Engineer: The target is a DUF2171 domain-containing protein from Micromonosporaceae.

Target sequence: MTAMRFHITEVFDIPARDGLIVVGSIRDGELVGVPRLRDDTSGELVHVLGVDHLTPRTRRTGETILVVDRADAAYVEVGRSWTVEE

Starting minibinder: RYIPARDSLEFLALFEFAELLSLEELGEGRYLAVRLYDAEKDPHLSPGAIFEYTVIKHKGRFTLLPRMIQ

Predicted structure:
Amino acid sequence: MTAMRFHITEVFDIPARDGLIVVGSIRDGELVGVPRLRDDTSGELVHVLGVDHLTPRTRRTGETILVVDRADAAYVEVGRSWTVEE
Amino acid sequence: RYIPARDSLEFLALFEFAELLSLEELGEGRYLAVRLYDAEKDPHLSPGAIFEYTVIKHKGRFTLLPRMIQ
């Protein structure tokens, strides 16, 4: 079974929000619920606070929006991939 | 006037729960955005308030500069 990867394409840092807003896409699958993600570069767990894919943009593009804990900012960089884990 | 990052900046406005009234490119990845008051986000302000904020784009990351005390 091929691991699903989430590829980061944009990041939005809005100080009033609890976390970083991370936009990306997934090859070979779909996220169900709130995923467990591991940063491919560091090997560390990425803490996801929320998932959104029902905006006009995500419906048009197929992208997924994640809200990521600010403590994990070091793993949040456009061009990174995160591996979906159970 | 066409601004290349408009789609991304309109998406950012969605997460602010605000209507983007105008957008001006300042150069060097900086943008000045004007938005209308959002009652959910700004319950302590008068209806009709207009906010200006600056956005920095760098390598696909959009950062909304923190508002200073007004």

Analyst: All structures and outcomes here are computed predictions, and real binding may differ.

Engineer: What does F17H do, in a binder loop?

Analyst: It gives a poorer predicted binder than the start. Binder Phe17 only grazes target Arg17, yet with histidine the binder cannot be placed reliably. So faint a contact does not explain the result. Phe17 stays.

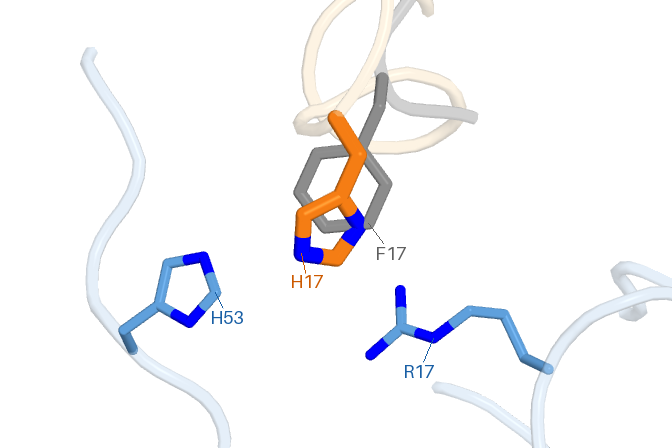
F17H is shown near target Arg17 and His53, with the old side chain gray, the new one orange and target residues blue. Throughout, dashed lines are the polar contacts of just the one model drawn; only those that persist from model to model count as bonds in the text.

Engineer: What about L14A in the first helix, with S46P in a loop?

Analyst: Predicted affinity is far higher, making this the best design so far, and both substitutions carry forward. Binder Leu14 rests against target Thr55, whereas Ala14 has no lasting contact, nor does position 46 before or after. Target Arg17 changes partners, losing its packing and backbone hydrogen bond with binder Phe15 and gaining a salt bridge with binder Glu16. That may help, as might a loop stiffened by proline, but neither substitution can be credited alone.

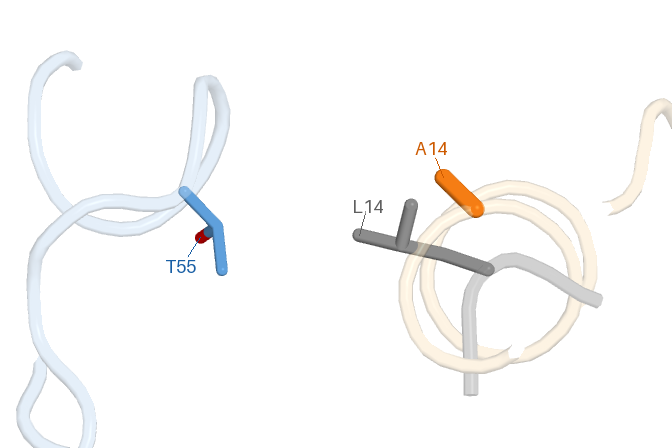
L14A is shown beside target Thr55.

Engineer: How does F11L fare, in the same helix?

Analyst: The calculation strongly disfavors it against the best design so far. Binder Phe11 nestles among target Phe12, Val23, Arg57 and Ile65, and with leucine no dependable binding arrangement emerges. Leucine is also hydrophobic, but probably lacks the reach and flat face to cover this patch.

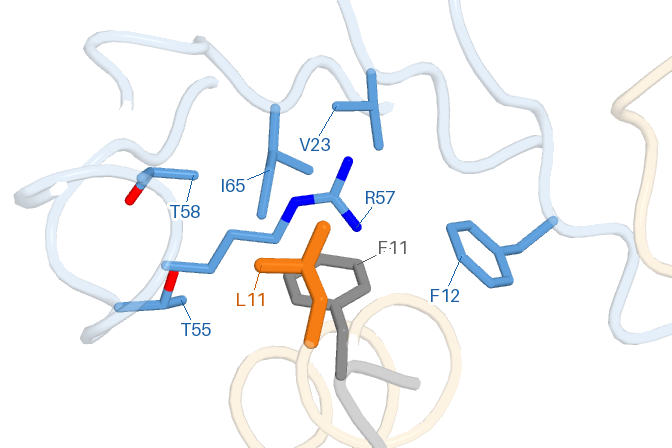
F11L is shown among target Phe12, Val23, Thr55, Arg57, Thr58 and Ile65.

Engineer: And F15R in that helix, together with K59R in a loop?

Analyst: That design is a far poorer predicted binder. Binder Phe15 lies against target Ile21 and Asp52, while binder Lys59 just brushes target Val78. After the substitutions, the binder's placement is uncertain. Putting a charge against the target's isoleucine seems costlier than exchanging two basic residues, though the effects are not separated.

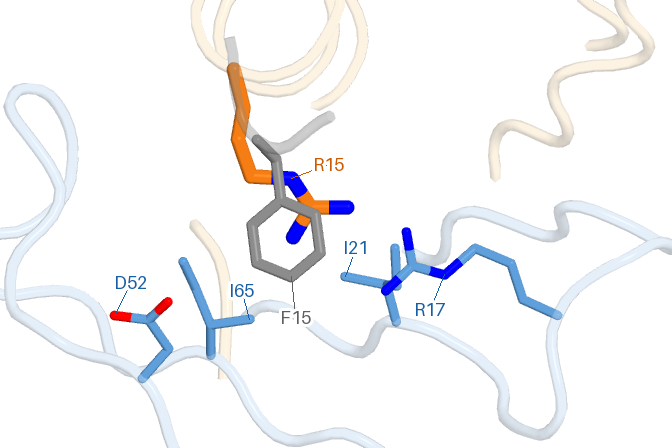
F15R is overlaid on the earlier design's pose, near target Arg17, Ile21, Asp52 and Ile65.

Engineer: What happens with R61Q, in the binder's fourth strand?

Analyst: Predicted affinity is much lower. Binder Arg61 leans on target Val11 and hydrogen-bonds to the backbone of target Val76. Glutamine leaves the complex poorly defined. It can donate hydrogen bonds too, but is shorter and neutral, so arginine's reach or charge may matter.

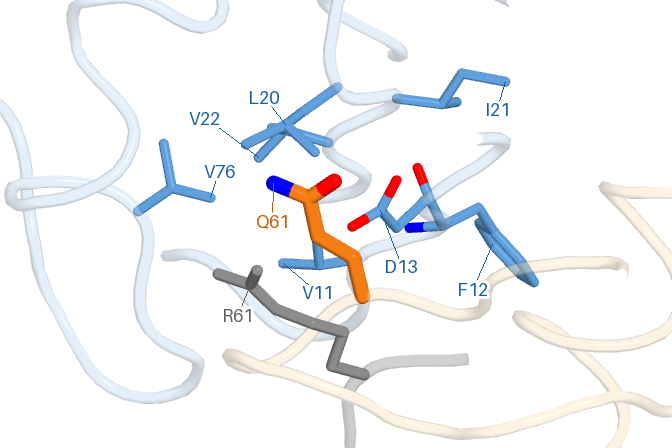
R61Q is overlaid on the earlier pose, with target residues including Val11, Asp13 and Val76.

Engineer: Suppose the first helix takes both S8M and F11M.

Analyst: The pair is heavily disfavored, and no trustworthy complex is predicted. Binder Ser8 hydrogen-bonds to target Glu10 and touches target Phe12, which also meets the ring of binder Phe11. Methionine supplies neither a hydroxyl nor a rigid ring, so either loss could be responsible.

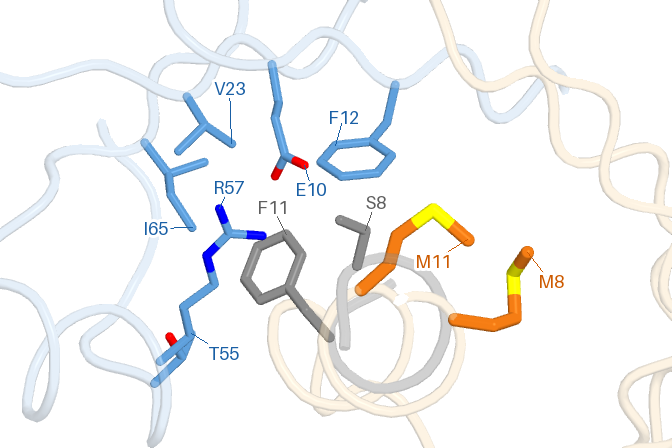
S8M and F11M are shown with target Glu10, Phe12, Val23, Thr55, Arg57 and Ile65.

Engineer: What does the calculation make of F62L, in the fourth strand?

Analyst: It is a much poorer predicted binder. Binder Phe62 forms backbone hydrogen bonds with target Val11 and Asp13, as neighboring strands do in a sheet, and presses against target Phe12. Leucine has the same backbone groups, yet its docking is unresolved, which suggests that the ring helps hold the strands together.

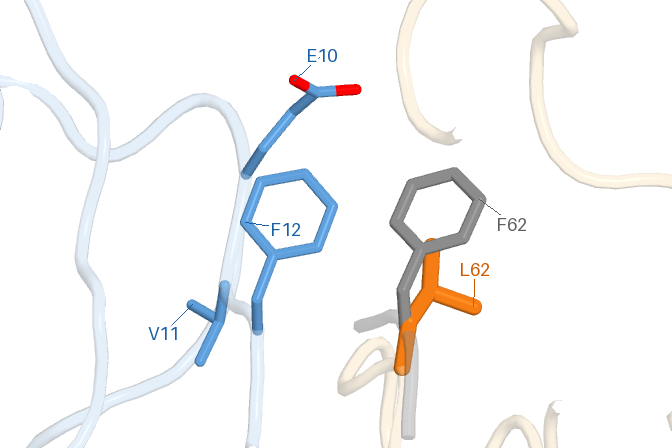
F62L is shown beside target Glu10, Val11 and Phe12.

Engineer: How about L12Y with F15E, both in the first helix?

Analyst: Predicted affinity drops sharply. Binder Leu12 contacts target Phe12 and Ile14, and binder Phe15 contacts target Ile21 and Asp52. The variant has no clear position on the target. Glutamate would bring negative charge beside an aspartate and remove hydrophobic cover, a plausible cause, although the tyrosine may contribute.

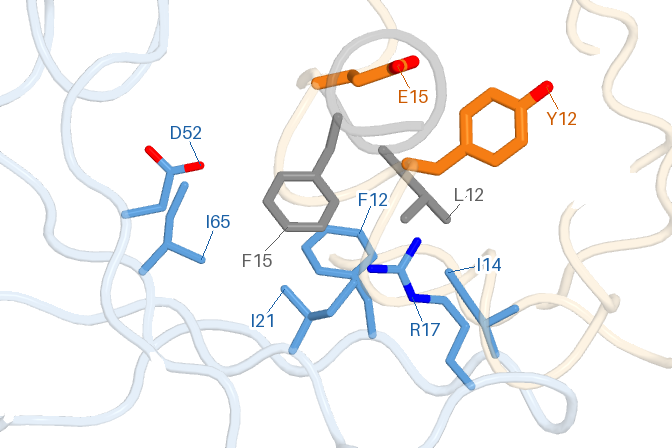
L12Y and F15E are overlaid on the earlier pose, with target residues including Phe12, Ile14, Ile21 and Asp52.

Engineer: And D7E in the first helix, combined with F62S in the fourth strand?

Analyst: This design is strongly disfavored. Binder Asp7 only skims target Arg57, whereas binder Phe62 sits within the strand pairing. With both changed, the model cannot settle on an interface. Serine's inability to replace the ring against target Phe12 is the likelier cause, though it is not isolated here.

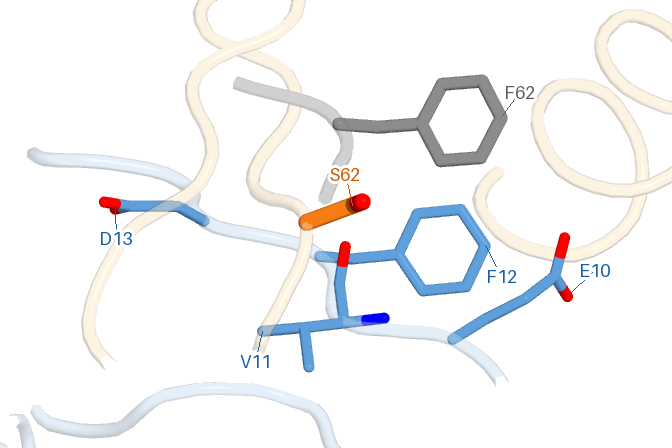
F62S is overlaid on the earlier pose, beside target Glu10, Val11, Phe12 and Asp13.

Engineer: What about F62I alone?

Analyst: Its predicted affinity is far lower. The contacts of binder Phe62 with target Val11, Phe12 and Asp13 give way to an uncertain arrangement. Isoleucine is hydrophobic and generally suits strands, so those properties appear insufficient without the aromatic ring.

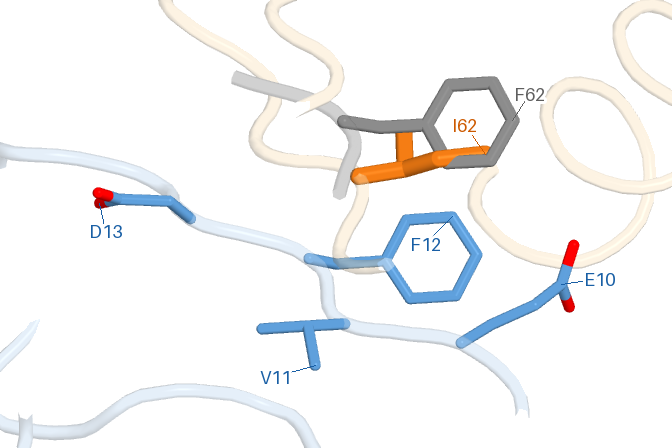
F62I is overlaid on the earlier pose, next to target Glu10, Val11, Phe12 and Asp13.

Engineer: How does G60I do, in the loop just before that strand?

Analyst: It makes a far poorer predicted binder. Binder Gly60 shares a backbone hydrogen bond with target Val11, and with isoleucine the binder finds no reliable seat. Glycine may allow a backbone bend or close approach that a branched side chain prevents.

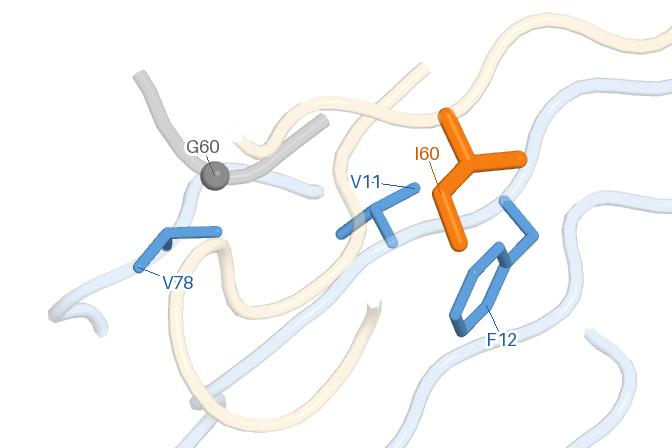
G60I is overlaid on the earlier pose, near target Val11, Phe12 and Val78.

Engineer: And R61Y, one position along?

Analyst: The calculation disfavors it by a wide margin. Where binder Arg61 meets target Val11 and the Val76 backbone, tyrosine yields no convincing interface. Bulk and a hydrogen-bond donor are apparently not enough, and, like glutamine, tyrosine lacks the positive charge.

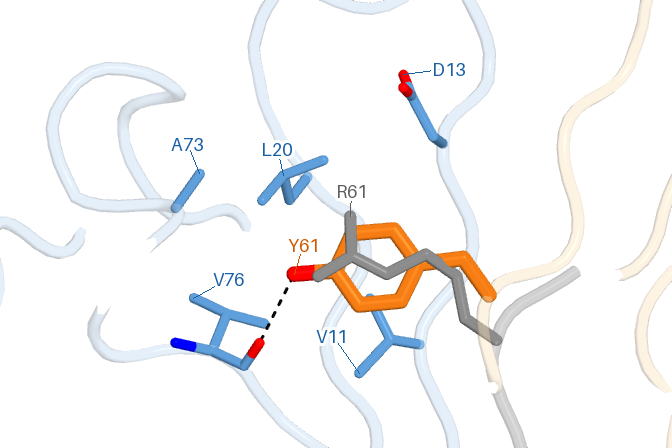
R61Y is shown with target Val11, Asp13, Leu20, Ala73 and Val76.

Engineer: What comes of D42N, in a binder loop?

Analyst: Predicted affinity is higher, so Asn42 joins Ala14 and Pro46 in the best design so far. Neither aspartate nor asparagine keeps a steady hold on the target here. The substitution removes a negative charge with little change in shape, but the contacts do not explain the gain.

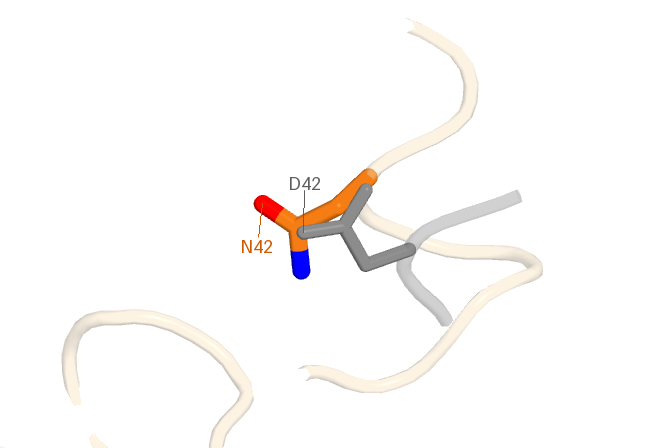
D42N is shown with no target residue close enough to be drawn.

Engineer: What about L12F in the first helix, with L65Y in the fourth strand?

Analyst: The calculation favors the pair, and both are kept in the best design so far. In the preceding design, binder Leu12 touches only target Phe12, while the new phenylalanine reaches target Ile14 and Ile21 too. Binder position 65 rests on target Pro15 as either leucine or tyrosine. Elsewhere, binder Thr63 gains contact with target Pro15, and binder Phe15 loses contact with target Val67. Fuller hydrophobic coverage may explain the gain, but the credit belongs to the pair.

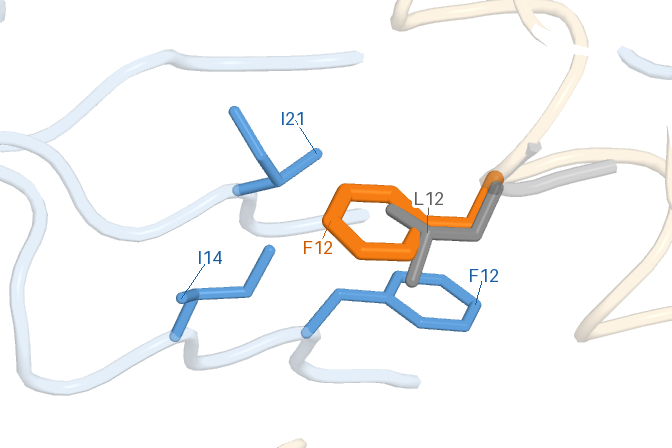
L12F is shown against target Phe12, Ile14 and Ile21.

Engineer: What if that binder position then takes F12I?

Analyst: The result is a much poorer predicted binder. Binder Ile12 still touches target Phe12, Ile14 and Ile21, as the phenylalanine does, but a hydrogen bond from binder Tyr53 to target Arg17 disappears. The ring may fill the space better and so support nearby contacts. The binder keeps Phe12.

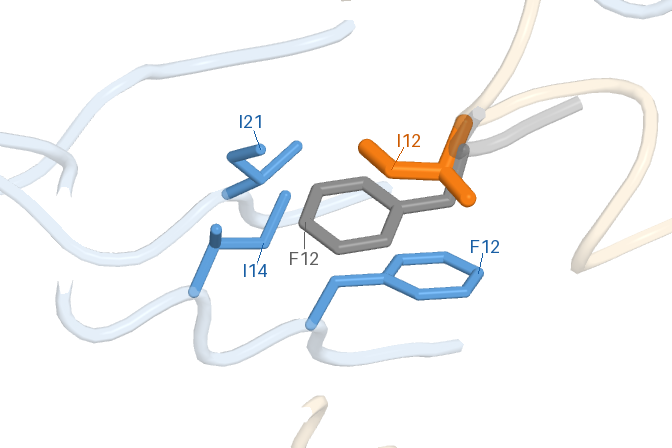
F12I is shown against target Phe12, Ile14 and Ile21.

Engineer: How do S8Y in the first helix and G60H in the loop fare together?

Analyst: They are strongly disfavored, leaving the binding geometry in doubt. Binder Ser8 hydrogen-bonds to target Glu10 and touches target Phe12, while binder Gly60 pairs with the backbone of target Val11. Both substitutions put rings in place of very small residues, so crowding at either site is plausible.

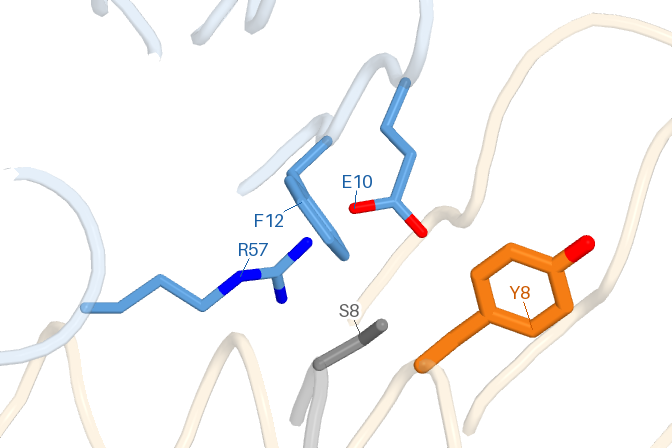
S8Y is shown near target Glu10, Phe12 and Arg57.

Engineer: And F62D, in the fourth strand?

Analyst: Predicted affinity falls steeply. Binder Phe62 pairs with target Val11 and Asp13 and lies against target Phe12, but aspartate gives no credible docking. Nearby target acids may repel it, although loss of the ring is what every replacement here shares.

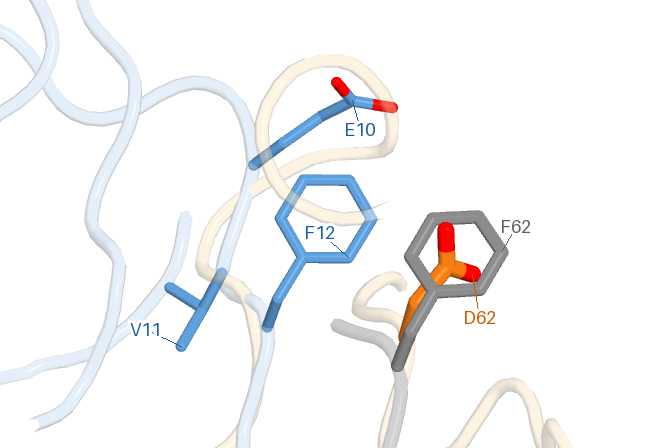
F62D is overlaid on the earlier pose, beside target Glu10, Val11 and Phe12.

Engineer: What about R61W with L64R, in the same strand?

Analyst: That is a far poorer predicted binder, with no well-defined placement. In the best design so far, binder Arg61 forms a salt bridge with target Asp13 besides contacting target Val11 and Val76. Binder Leu64 pairs with the backbone of target Asp13 and touches target Ile14. Tryptophan cannot make the salt bridge, and Arg64 puts charge by a hydrophobic residue, so either could hurt.

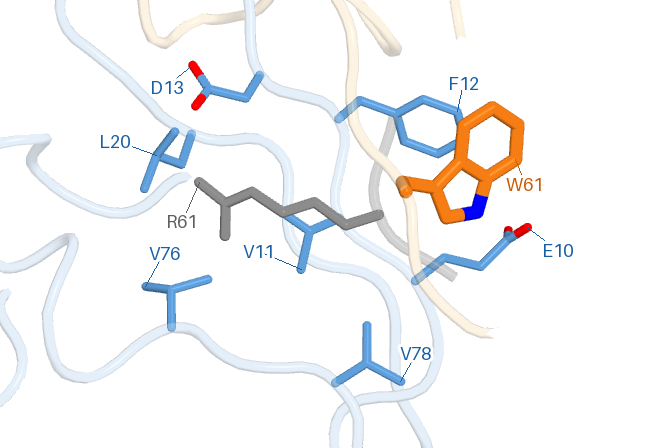
R61W is overlaid on the earlier pose, with target residues including Val11, Asp13, Leu20 and Val76.

Engineer: And E16N in the first helix, with R61A in the fourth strand?

Analyst: The calculation heavily disfavors this design. Binder Glu16 and Arg61 form salt bridges with target Arg17 and Asp13, respectively, and the variant cannot be positioned with any assurance. Both charges vanish, and alanine is presumably too short to reach target Val76, but each substitution's share is unknown.

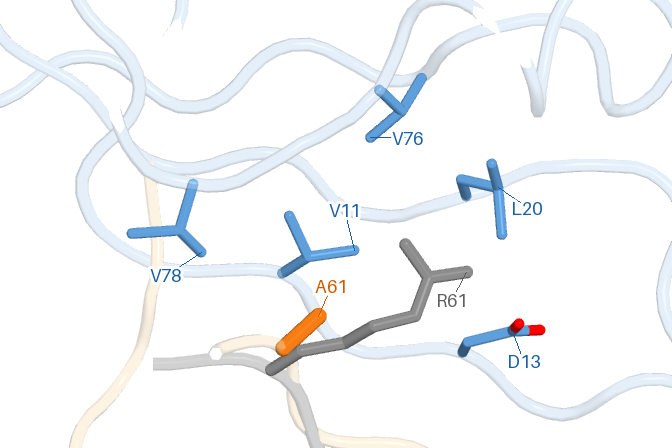
R61A is overlaid on the earlier pose, near target Val11, Asp13, Leu20, Val76 and Val78.

Engineer: Which design is best overall?

Analyst: The one carrying L12F, L14A, D42N, S46P and L65Y. It is a far better predicted binder than the start, with a confidently modelled interface.

Its sequence: RYIPARDSLEFFAAFEFAELLSLEELGEGRYLAVRLYDAEKNPHLPPGAIFEYTVIKHKGRFTLYPRMIQ

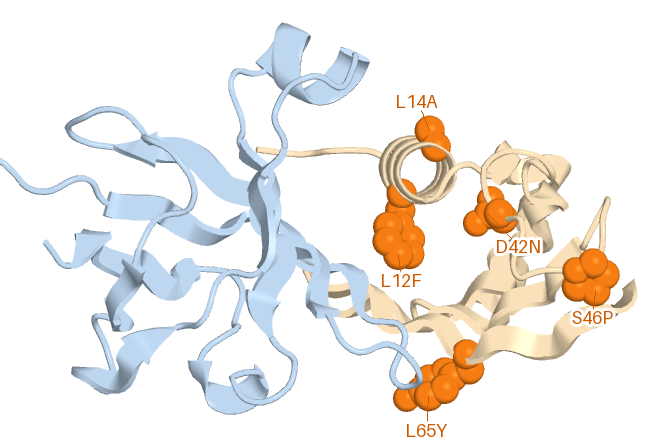
The whole final complex is shown with the target pale blue, the binder pale orange and side chains that differ from the start as orange spheres.

Engineer: What does this target want from a binder?

Analyst: The predictions favor a strand paired with the target's backbone at Val11 and Asp13, through binder Gly60, Phe62 and Leu64. They prefer glycine at 60, an aromatic ring at 62, and arginine at 61 to reach target Asp13 and Val76. Binder Thr63 and Tyr65 cover target Pro15.

Alongside, they favor a helix with phenylalanines at 11, 12 and 15 over the hydrophobic surface of target Phe12, Ile14, Ile21, Val23 and Ile65. Polar partners border it: binder Ser8 for target Glu10, and binder Glu16 and Tyr53 for target Arg17.

The calculation argues against trading the rings at binder positions 11, 12 or 62 for aliphatic side chains, adding bulk at 60, or replacing Arg61. Bulk at 8, charge at 15 or 64, and loss of the acid at 16 also look unfavorable, though that evidence comes only from paired substitutions.